# Editing a minibinder against a death-on-curing family toxin

The target is a type II toxin-antitoxin system death-on-curing family toxin from Actinomycetota.

Target sequence: MIKLNVRDVLSLYKIVCSATGGISEIRDIGALESAIYHSYASFEGKDLYETIEEKASRHAYGIIRNHPFLDGNKRTGLFVMLVFLELNGIELKFSQSELVALGTNIAKGTVDSRHIEKWIIRHKEKK

Starting binder sequence: SPVREELKKVLKELERVYNSNMSDKKKKKELKKLLKRAKELFAMRAQFHAGRIALILIRLVDRMVDYNPPSAVDLFLFLAIQIVKASL

A model of the two together, with the target as the first chain:
């Protein structure tokens, strides 16, 4: 499994903000660190989130809900999720409108990590 | 480096297409060619962490172009421009 560290996510954040507008500034670096580290958390020697899809879901959920950036939290959380999946061999098929809707629902609190995981599984590219 | 010089050429072409009066369908065709070239160049740098991330981002843009209508092409051109700029 290939992991994303805080430095990787900050680099992705800068690219996303440059491409889509907004201010590329961190509001709370601890909130970002917490979101990233929680995706790999374990309890009593067992990962809280076992699969690549579960970990990817936690990256998106954690970044969007913890709101670590001044602007671009939805876009960055979703792109971090997509990069993590791609690094680990999972390719998705989706429209921009589907992705925007997912991010909005996460930010509203109407979609949790389990819903994001189901969304990922539903959108896997068939081989 | 030769890879860096080729990426500068790709960037120049992306900017030309983005700023052009081409139809969205023609812009999409040009973008697909340029994304293919960018993937080849970033693959040559994939042993470096930054090159690997850039390759992944370009691959994501390439798939998003395939799954969206041509009317979204300016967004993907601009995103590709930012990815290539960040790599230089």
């Amino acid at each position: 499994m290939i992991k994303l560290n805080v430095r990787d996510v900050l680099s992705l954040y800068k690219i996303v903000c440059s491409a889509t507008g907004g201010i590329s500034e961190i509001r709370d670096i601890g909130a970002l660190e917490s979101a990233i580290y929680h995706s790999y958390a374990s309890f009593e020697g067992k990962d809280l989130y076992e699969t690549i899809e579960e970990k990817a879901s936690r990256h998106a959920y954690g970044i969007i809900r913890n709101h670590p950036f001044l602007d671009g939290n939805k876009r960055t959380g979703l792109f971090v999720m997509l990069v993590f999946l791609e690094l680990n061999g999972i390719e998705l098929k989706f429209s921009q409108s589907e992705l925007v809707a997912l991010g909005t629902n996460i930010a509203k609190g109407t979609v949790d990590s389990r819903h994001i995981e189901k969304w990922i599984i539903r959108h896997k590219e068939k081989k | 480096s030769p890879v860096r010089e080729e990426l500068k050429k790709v960037l120049k072409e992306l900017e030309r297409v983005y700023n052009s009066n081409m139809s969205d369908k023609k812009k999409k065709k040009e973008l697909k060619k340029l994304l293919k070239r960018a993937k080849e160049l970033f693959a040559m740098r994939a042993q470096f962490h930054a090159g690997r991330i850039a390759l992944i981002l370009i691959r994501l843009v390439d798939r998003m172009v395939d799954y969206n209508p041509p009317s979204a092409v300016d967004l993907f051109l601009f995103l590709a421009i930012q990815i290539v700029k960040a790599s230089l």

All structures and binding outcomes here are computer predictions, not measurements.

## Round 1: Q82R

Q: Gln82, on the binder's helix 4, rests against the target's Ser18 and Ala19. What happens when it becomes arginine?

A: The edit is predicted to be damaging, so the starting design stays. The variant cannot be placed on the target with confidence, leaving no contacts to interpret. Arginine's length or positive charge may suit this spot poorly.

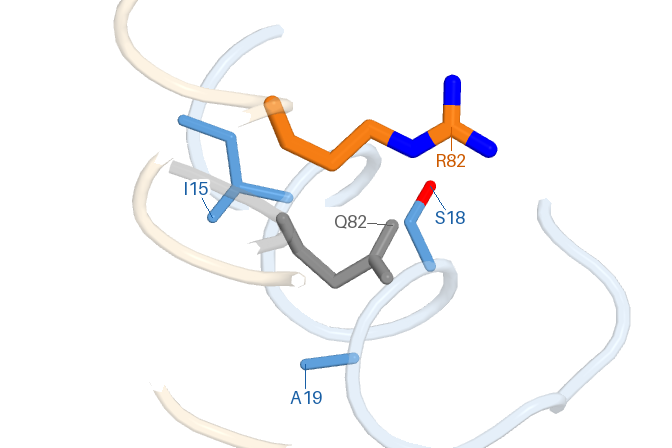
Q82R beside target Ile15, Ser18 and Ala19, with the old side chain gray, the new one orange and target residues blue. In every panel, a dashed line is a polar contact in that particular model; some don't hold up in repeat predictions, and the text doesn't count them.

## Round 2: F78A

Q: Phe78, one turn earlier on helix 4, also lies against target Ser18 and Ala19. How does trimming it to alanine fare?

A: It is predicted to be strongly advantageous, and F78A is carried forward. Ala78 keeps only the contact with Ala19. Binder Leu60, Leu75 and Gln82 now reach target Phe79, Gln96 and Ile15, respectively, although binder Ile56 leaves target Val83 and binder Arg59 loses its salt bridge to target Glu86. The bulky ring may have kept the helices from settling against the target.

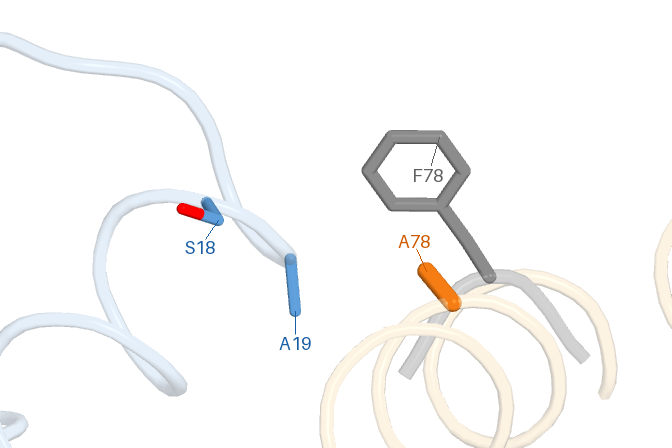
F78A next to target Ser18 and Ala19.

## Round 3: P70D, I83V and L88V

Q: On binder helix 4, Pro70 has no lasting target contact and Ile83 only grazes target Ile15. The binder's terminal Leu88 has no stable partner either. Does changing all three matter?

A: The combination is predicted to be severely damaging and is dropped. None of the new residues holds a target contact, and binder Ala86 loses target Ile15. These small changes do not explain so large a setback.

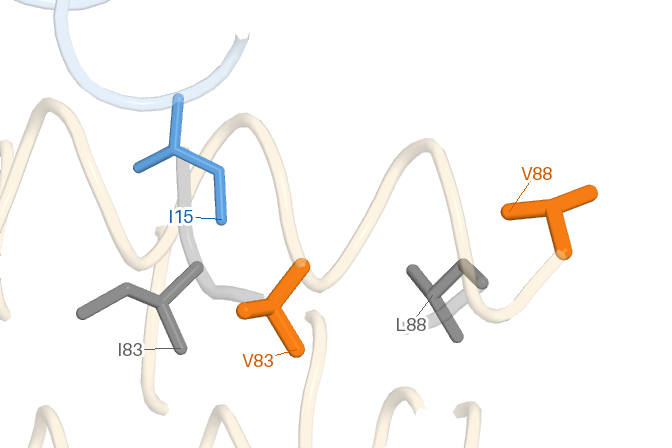
I83V and L88V with target Ile15.

## Round 4: I56A and I83V

Q: Ile56, on binder helix 3, sits against target Glu86 and Leu87, while binder Ile83 skims target Ile15. What comes of shrinking both?

A: The pair is predicted to be advantageous, and both edits join the best design so far. Each smaller residue keeps its partners. Binder Ile53 gains target Leu4 and Asp8, and binder Arg59 settles against target Glu86, though a few contacts go, including Arg59's salt bridge to target Glu91. Less bulk may let helix 3 sit closer, but neither edit can take the credit alone.

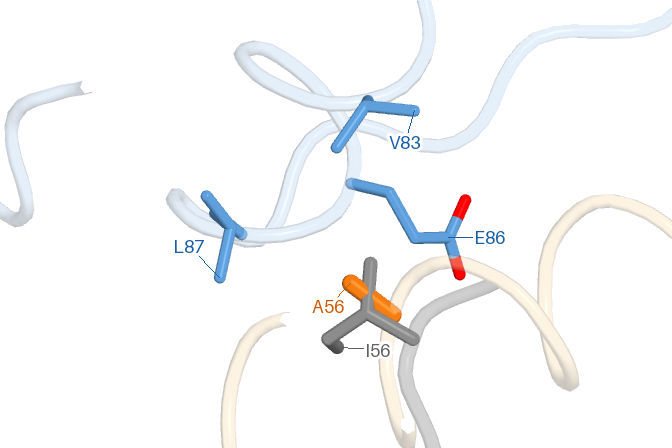
I56A among target Val83, Glu86 and Leu87.

## Round 5: A56R and L75F

Q: Binder Ala56 meets target Glu86 and Leu87, and Leu75 on helix 4 brushes target Thr20 and Gln96. What do larger side chains do here?

A: They are predicted to be highly damaging, and neither is kept. Arg56 retains the same partners and Phe75 engages its own more fully, but binder Leu57 loses target Leu12 and Val83, and binder Arg59 no longer lies against Glu86. Arginine may wedge helix 3 away despite the nearby negative charge, though Phe75 could also contribute.

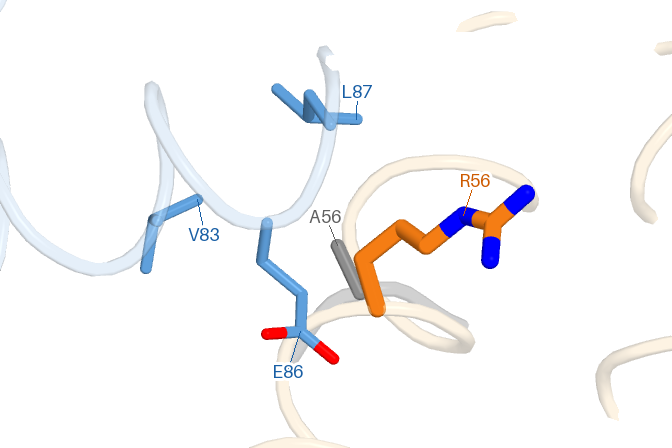
A56R facing target Val83, Glu86 and Leu87.

## Round 6: L57F and R63V

Q: On helix 3, Leu57 touches target Leu12, Phe79 and Val83. Binder Arg63 forms salt bridges with target Glu86 and Glu91 and a hydrogen bond to the backbone of target Leu92. How do phenylalanine and valine compare?

A: The edits are predicted to be tolerated, with no real change, so the best design so far stands. Phe57 adds target Ile15 and binder Met64 reaches target Phe79, while Val63 simply leans on Glu91. Extra hydrophobic contact may offset the lost polar bonds, or neither may matter much.

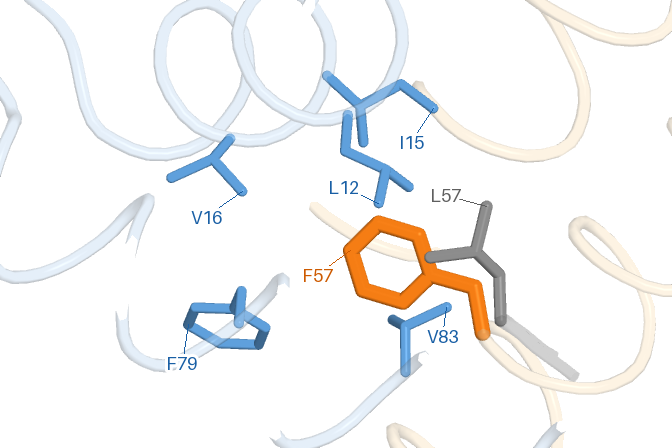
L57F amid target Leu12, Ile15, Val16, Phe79 and Val83.

## Round 7: L57T, N68S and A72Y

Q: Binder Leu57 again starts against target Leu12, Phe79 and Val83. Asn68, in a binder loop, touches target Gln96 and hydrogen-bonds to its backbone, while Ala72 on helix 4 has no regular partner. What follows from editing all three?

A: This set is predicted to be advantageous and is carried forward whole. Thr57 keeps Phe79 and Val83, Ser68 only grazes Gln96, and Tyr72 now lies against Gln96. Binder Val83 closes on target Ile15, while binder His49 makes less contact with target Asp8 and binder Arg63 loses its bridge to target Glu91. The tyrosine ring may give Gln96 a broader resting surface, but its contribution is not isolated.

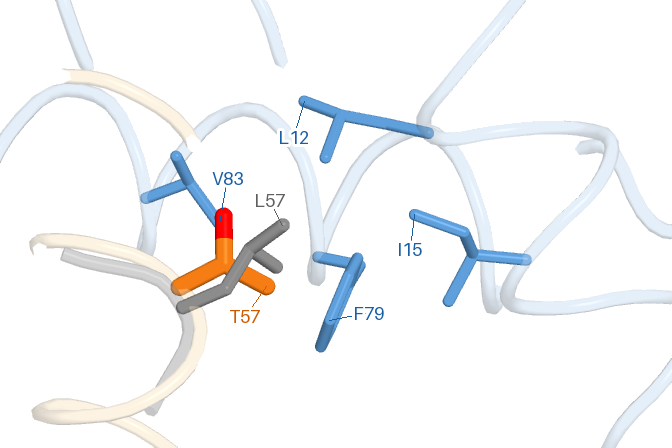
L57T with target Leu12, Ile15, Phe79 and Val83.

## Round 8: R59Y, L60W and M64L

Q: Along helix 3, Arg59 pairs with target Glu86 and Glu91, Leu60 meets target Phe79, Leu82 and Val83, and Met64 touches target Phe94. How does this stretch take two aromatic residues and a leucine?

A: The change is predicted to be damaging and is set aside. Tyr59 touches Glu86 but cannot form salt bridges. Trp60 hydrogen-bonds to the Leu82 backbone and trades Phe79 and Val83 for target Glu86, Leu92 and Phe94, while Leu64 keeps Phe94. Binder Thr57 and Leu79 also lose target Val83 and Phe79, respectively. Lost charge pairing and a disturbed hydrophobic patch are both plausible causes.

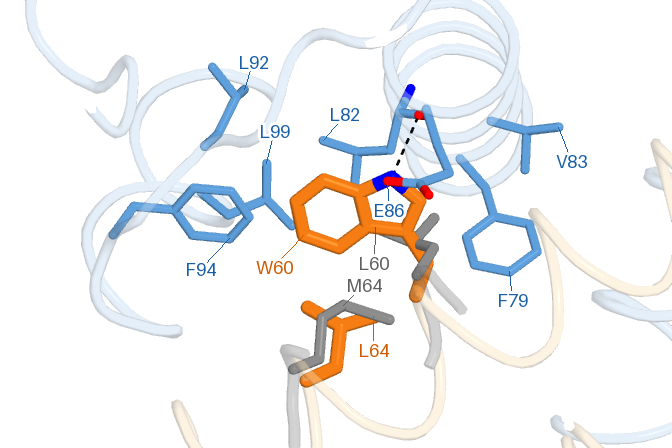
L60W and M64L with target Phe79, Leu82, Val83, Glu86, Leu92, Phe94 and Leu99.

## Round 9: L14M and T57Q

Q: Leu14, on binder helix 1, makes no sustained target contact, and binder Thr57 touches target Phe79 and Val83. What do methionine and glutamine bring?

A: Together they are predicted to be tolerated, without gain, and are not kept. Met14 stays off the interface. Gln57 extends to target Leu12, while binder Val83 slips from target Ile15. Position 57 seems to have room for a longer polar side chain.

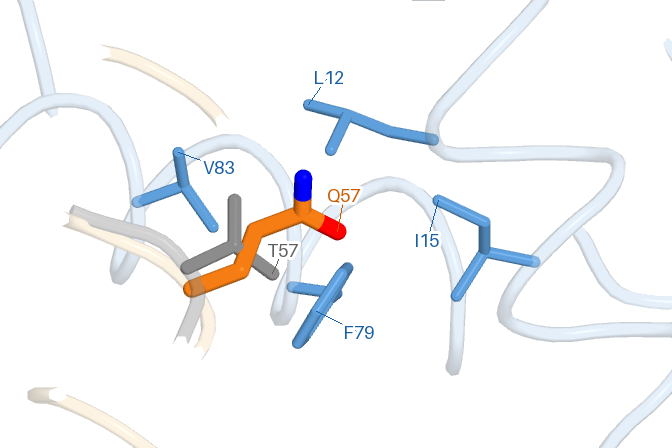
T57Q near target Leu12, Ile15, Phe79 and Val83.

## Round 10: Q82A

Q: Binder Gln82 spans target Ile15, Ser18 and Ala19. What if it is cut back to alanine?

A: Alanine is predicted to be tolerated, making little difference, so Gln82 stays. Ala82 touches only Ile15, which suggests that this position's contacts with Ser18 and Ala19 contribute little.

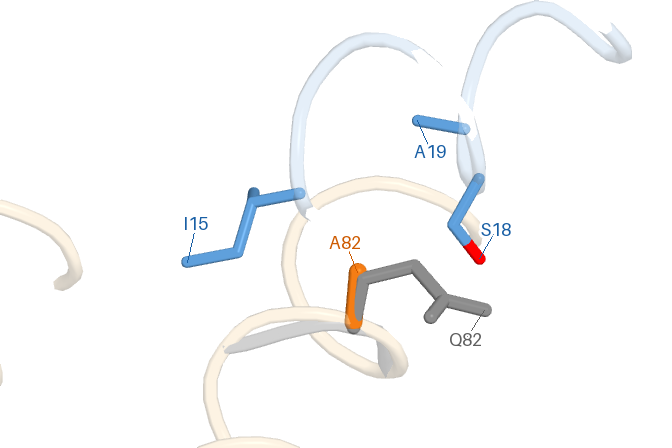
Q82A beside target Ile15, Ser18 and Ala19.

## Round 11: A43G, Q82E and L88V

Q: Binder Gln82, against target Ile15, Ser18 and Ala19, becomes acidic. Ala43 on helix 2 and the terminal Leu88, both without lasting target contacts, change too. What is the effect?

A: The trio is predicted to be tolerated, about level with the best design so far, and is not adopted. Glu82 keeps the same partners, probably because it resembles glutamine in shape. Gly43 and Val88 gain none.

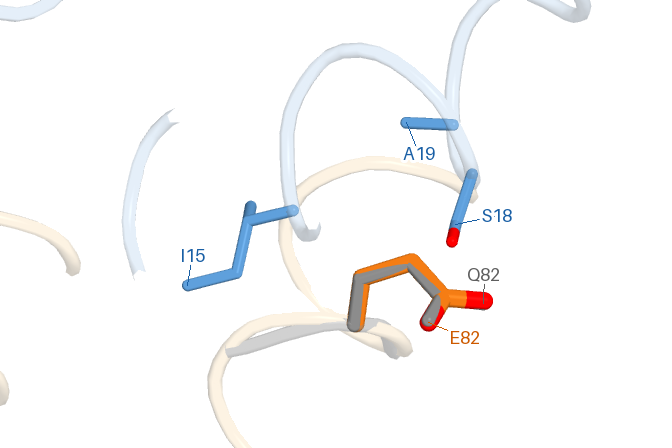
Q82E against target Ile15, Ser18 and Ala19.

## Round 12: P2S, Q82E and V83I

Q: Binder Val83, which touches target Ile15, returns to isoleucine. Alongside come edits to binder Gln82, on target Ile15, Ser18 and Ala19, and to Pro2, off the interface on helix 1. Where does this leave the design?

A: It stays much where it was: the edits are predicted to be tolerated and are not retained. The edited positions keep their contacts, and binder Arg63 gains salt bridges to target Glu91 and Glu125. Either branched residue seems to fit position 83, hinting that I56A mattered more in round 4.

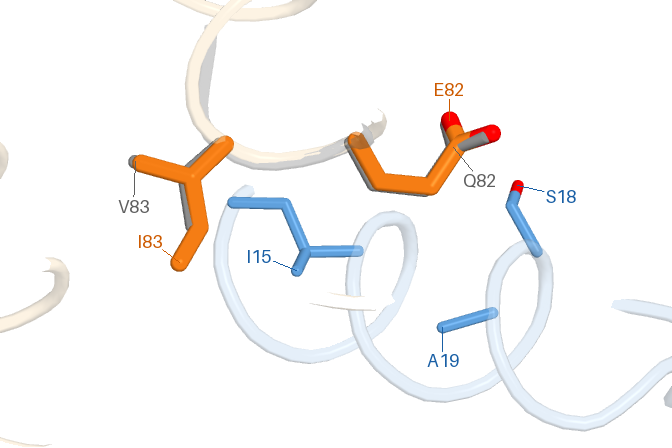
Q82E and V83I with target Ile15, Ser18 and Ala19.

## Round 13: T57F, P70D and Q82E

Q: Binder Thr57 meets target Phe79 and Val83, binder Pro70 has no steady partner, and binder Gln82 covers target Ile15, Ser18 and Ala19. How do a ring and two acids fare?

A: They are predicted to be tolerated, with no net benefit, and are left out. Phe57 adds target Leu12 and Ile15, Asp70 stays unengaged, and Glu82 keeps its neighbours. Binder Met64 gains target Phe79 as binder Leu60 loses target Val83, so the ring may merely redistribute the packing.

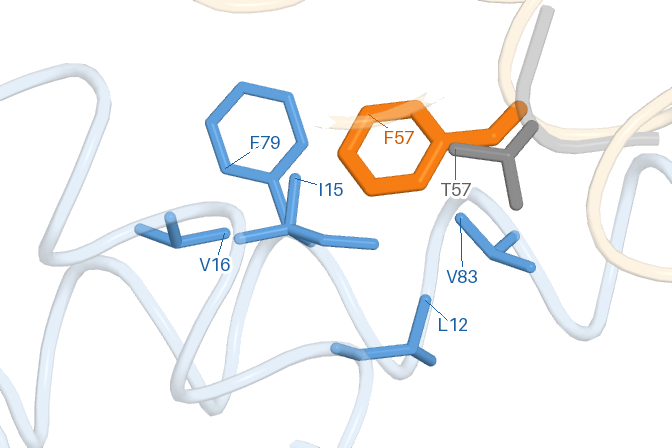
T57F among target Leu12, Ile15, Val16, Phe79 and Val83.

## Round 14: T57W

Q: What happens when tryptophan alone replaces binder Thr57, which rests on target Phe79 and Val83?

A: Even this is predicted to be tolerated, with essentially no change, and Thr57 remains. Trp57 adds target Leu12, Ile15 and Val16, and binder Met64 and Leu60 change contacts as in round 13. The site appears roomy, and filling it does not improve predicted binding.

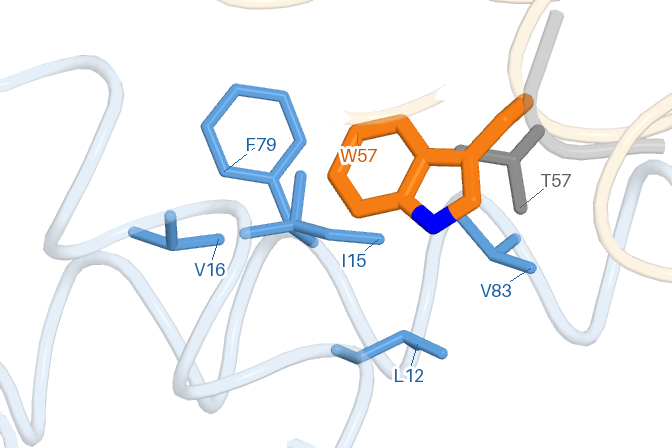
T57W with target Leu12, Ile15, Val16, Phe79 and Val83.

## Round 15: H49N, Y67F and Y72R

Q: On helix 3, His49 hydrogen-bonds to target Asp8, while Tyr67 touches target Lys93 and hydrogen-bonds to target Glu125. Binder Tyr72 lies on target Gln96. What does replacing these polar residues do?

A: The replacements are predicted to be tolerated but neutral, and none is kept. Asn49 preserves the bond to Asp8, Phe67 gives up Glu125 and adds target Phe94, and Arg72 both touches and hydrogen-bonds to Gln96. Each seems to cover part of its predecessor's role.

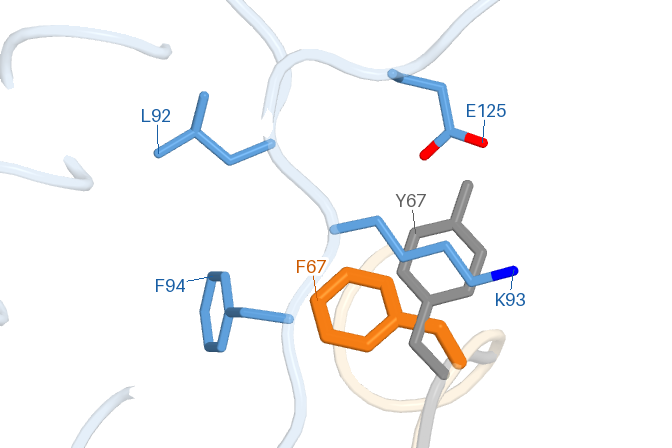
Y67F near target Leu92, Lys93, Phe94 and Glu125.

## Round 16: L60V

Q: Binder Leu60 sits on the hydrophobic patch of target Phe79, Leu82 and Val83. How does the shorter valine do?

A: Valine is predicted to be tolerated, on a par with leucine, which stays. Val60 keeps those partners and adds target Glu86, amid mixed gains and losses elsewhere. A compact aliphatic side chain appears sufficient here.

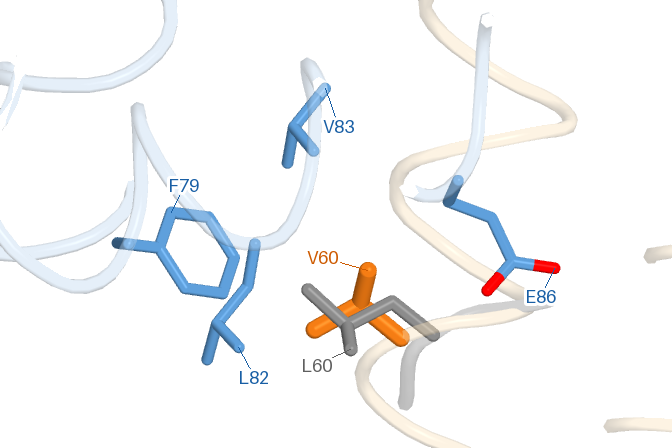
L60V facing target Phe79, Leu82, Val83 and Glu86.

## Round 17: A43G, Y72E and Q82E

Q: Glutamates replace binder Tyr72, on target Gln96, and binder Gln82, on target Ile15, Ser18 and Ala19. The binder's unengaged Ala43 becomes glycine. What results?

A: These edits are predicted to be tolerated, and the best design so far is unchanged. Both glutamates keep the old contacts, and binder Leu75 also reaches Gln96. Position 72 apparently does not need a ring.

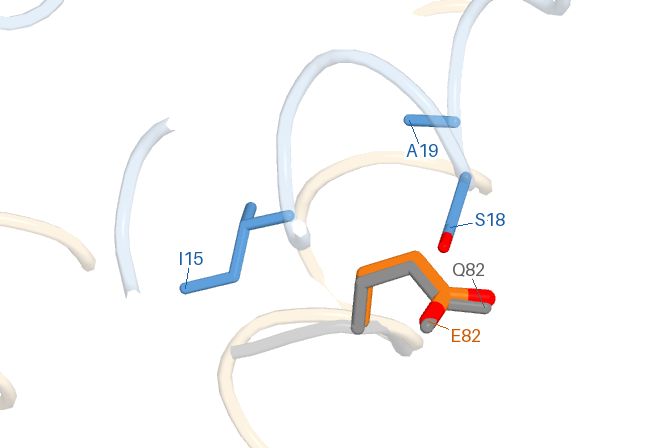
Q82E alongside target Ile15, Ser18 and Ala19.

## Round 18: D24N, A43G and Q82E

Q: Asp24 and Ala43, on binder helix 2, lack stable target contacts, while binder Gln82 meets target Ile15, Ser18 and Ala19. How does this combination compare?

A: It is predicted to be tolerated, with no clear difference, and is not carried forward. Asn24 and Gly43 stay off the interface, and Glu82 keeps its partners. Binder Arg63 regains a salt bridge to target Glu91, which seems to add little.

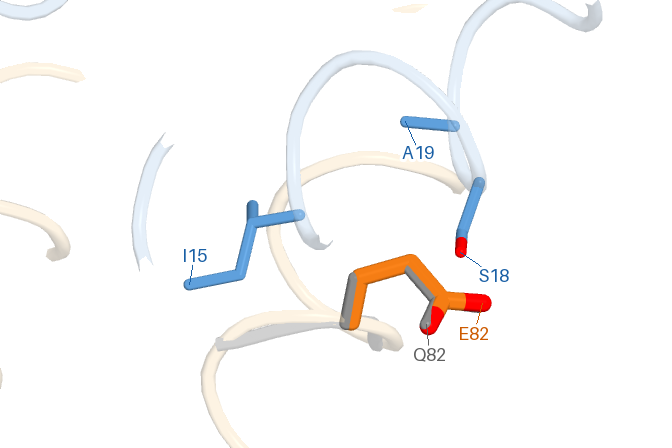
Q82E next to target Ile15, Ser18 and Ala19.

## What this target wants from a binder

The best design overall comes from round 7. It carries I56A, L57T, N68S, A72Y, F78A and I83V, together predicted to be strongly advantageous over the start.

Final sequence: SPVREELKKVLKELERVYNSNMSDKKKKKELKKLLKRAKELFAMRAQFHAGRIALATIRLVDRMVDYSPPSYVDLFLALAIQVVKASL

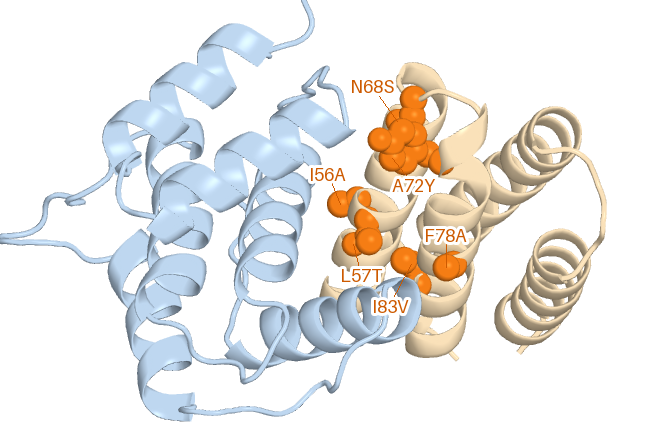
The final complex, with the target pale blue, the binder pale orange and side chains that differ from the start as orange spheres.

Binder helices 3 and 4 carry the interface. The predictions favor small side chains where they approach the target's helices: most clearly alanine at 78, opposite target Ala19, and probably alanine at 56, opposite target Glu86 and Leu87.

They also favor leucine or valine at binder position 60, covering target Phe79, Leu82 and Val83. Nearby, binder Met64 meets target Phe94, and binder Arg59 and Arg63 face target Glu86 and Glu91, although Arg63 can be replaced when paired with L57F. At the edges, the predictions accept histidine or asparagine at binder 49 for target Asp8, an aromatic ring at 67 for target Lys93, and tyrosine, arginine or glutamate at 72 for target Gln96.

Binder position 57 accepts residues from threonine to tryptophan with no reward for extra bulk, and 82 accepts glutamine, alanine or glutamate. The predictions disfavor arginine at 82, phenylalanine at 78, A56R with L75F, and R59Y with L60W and M64L. They also disfavor P70D, I83V and L88V together, even though each appears harmless in other settings, so edits are best judged in the design that will carry them.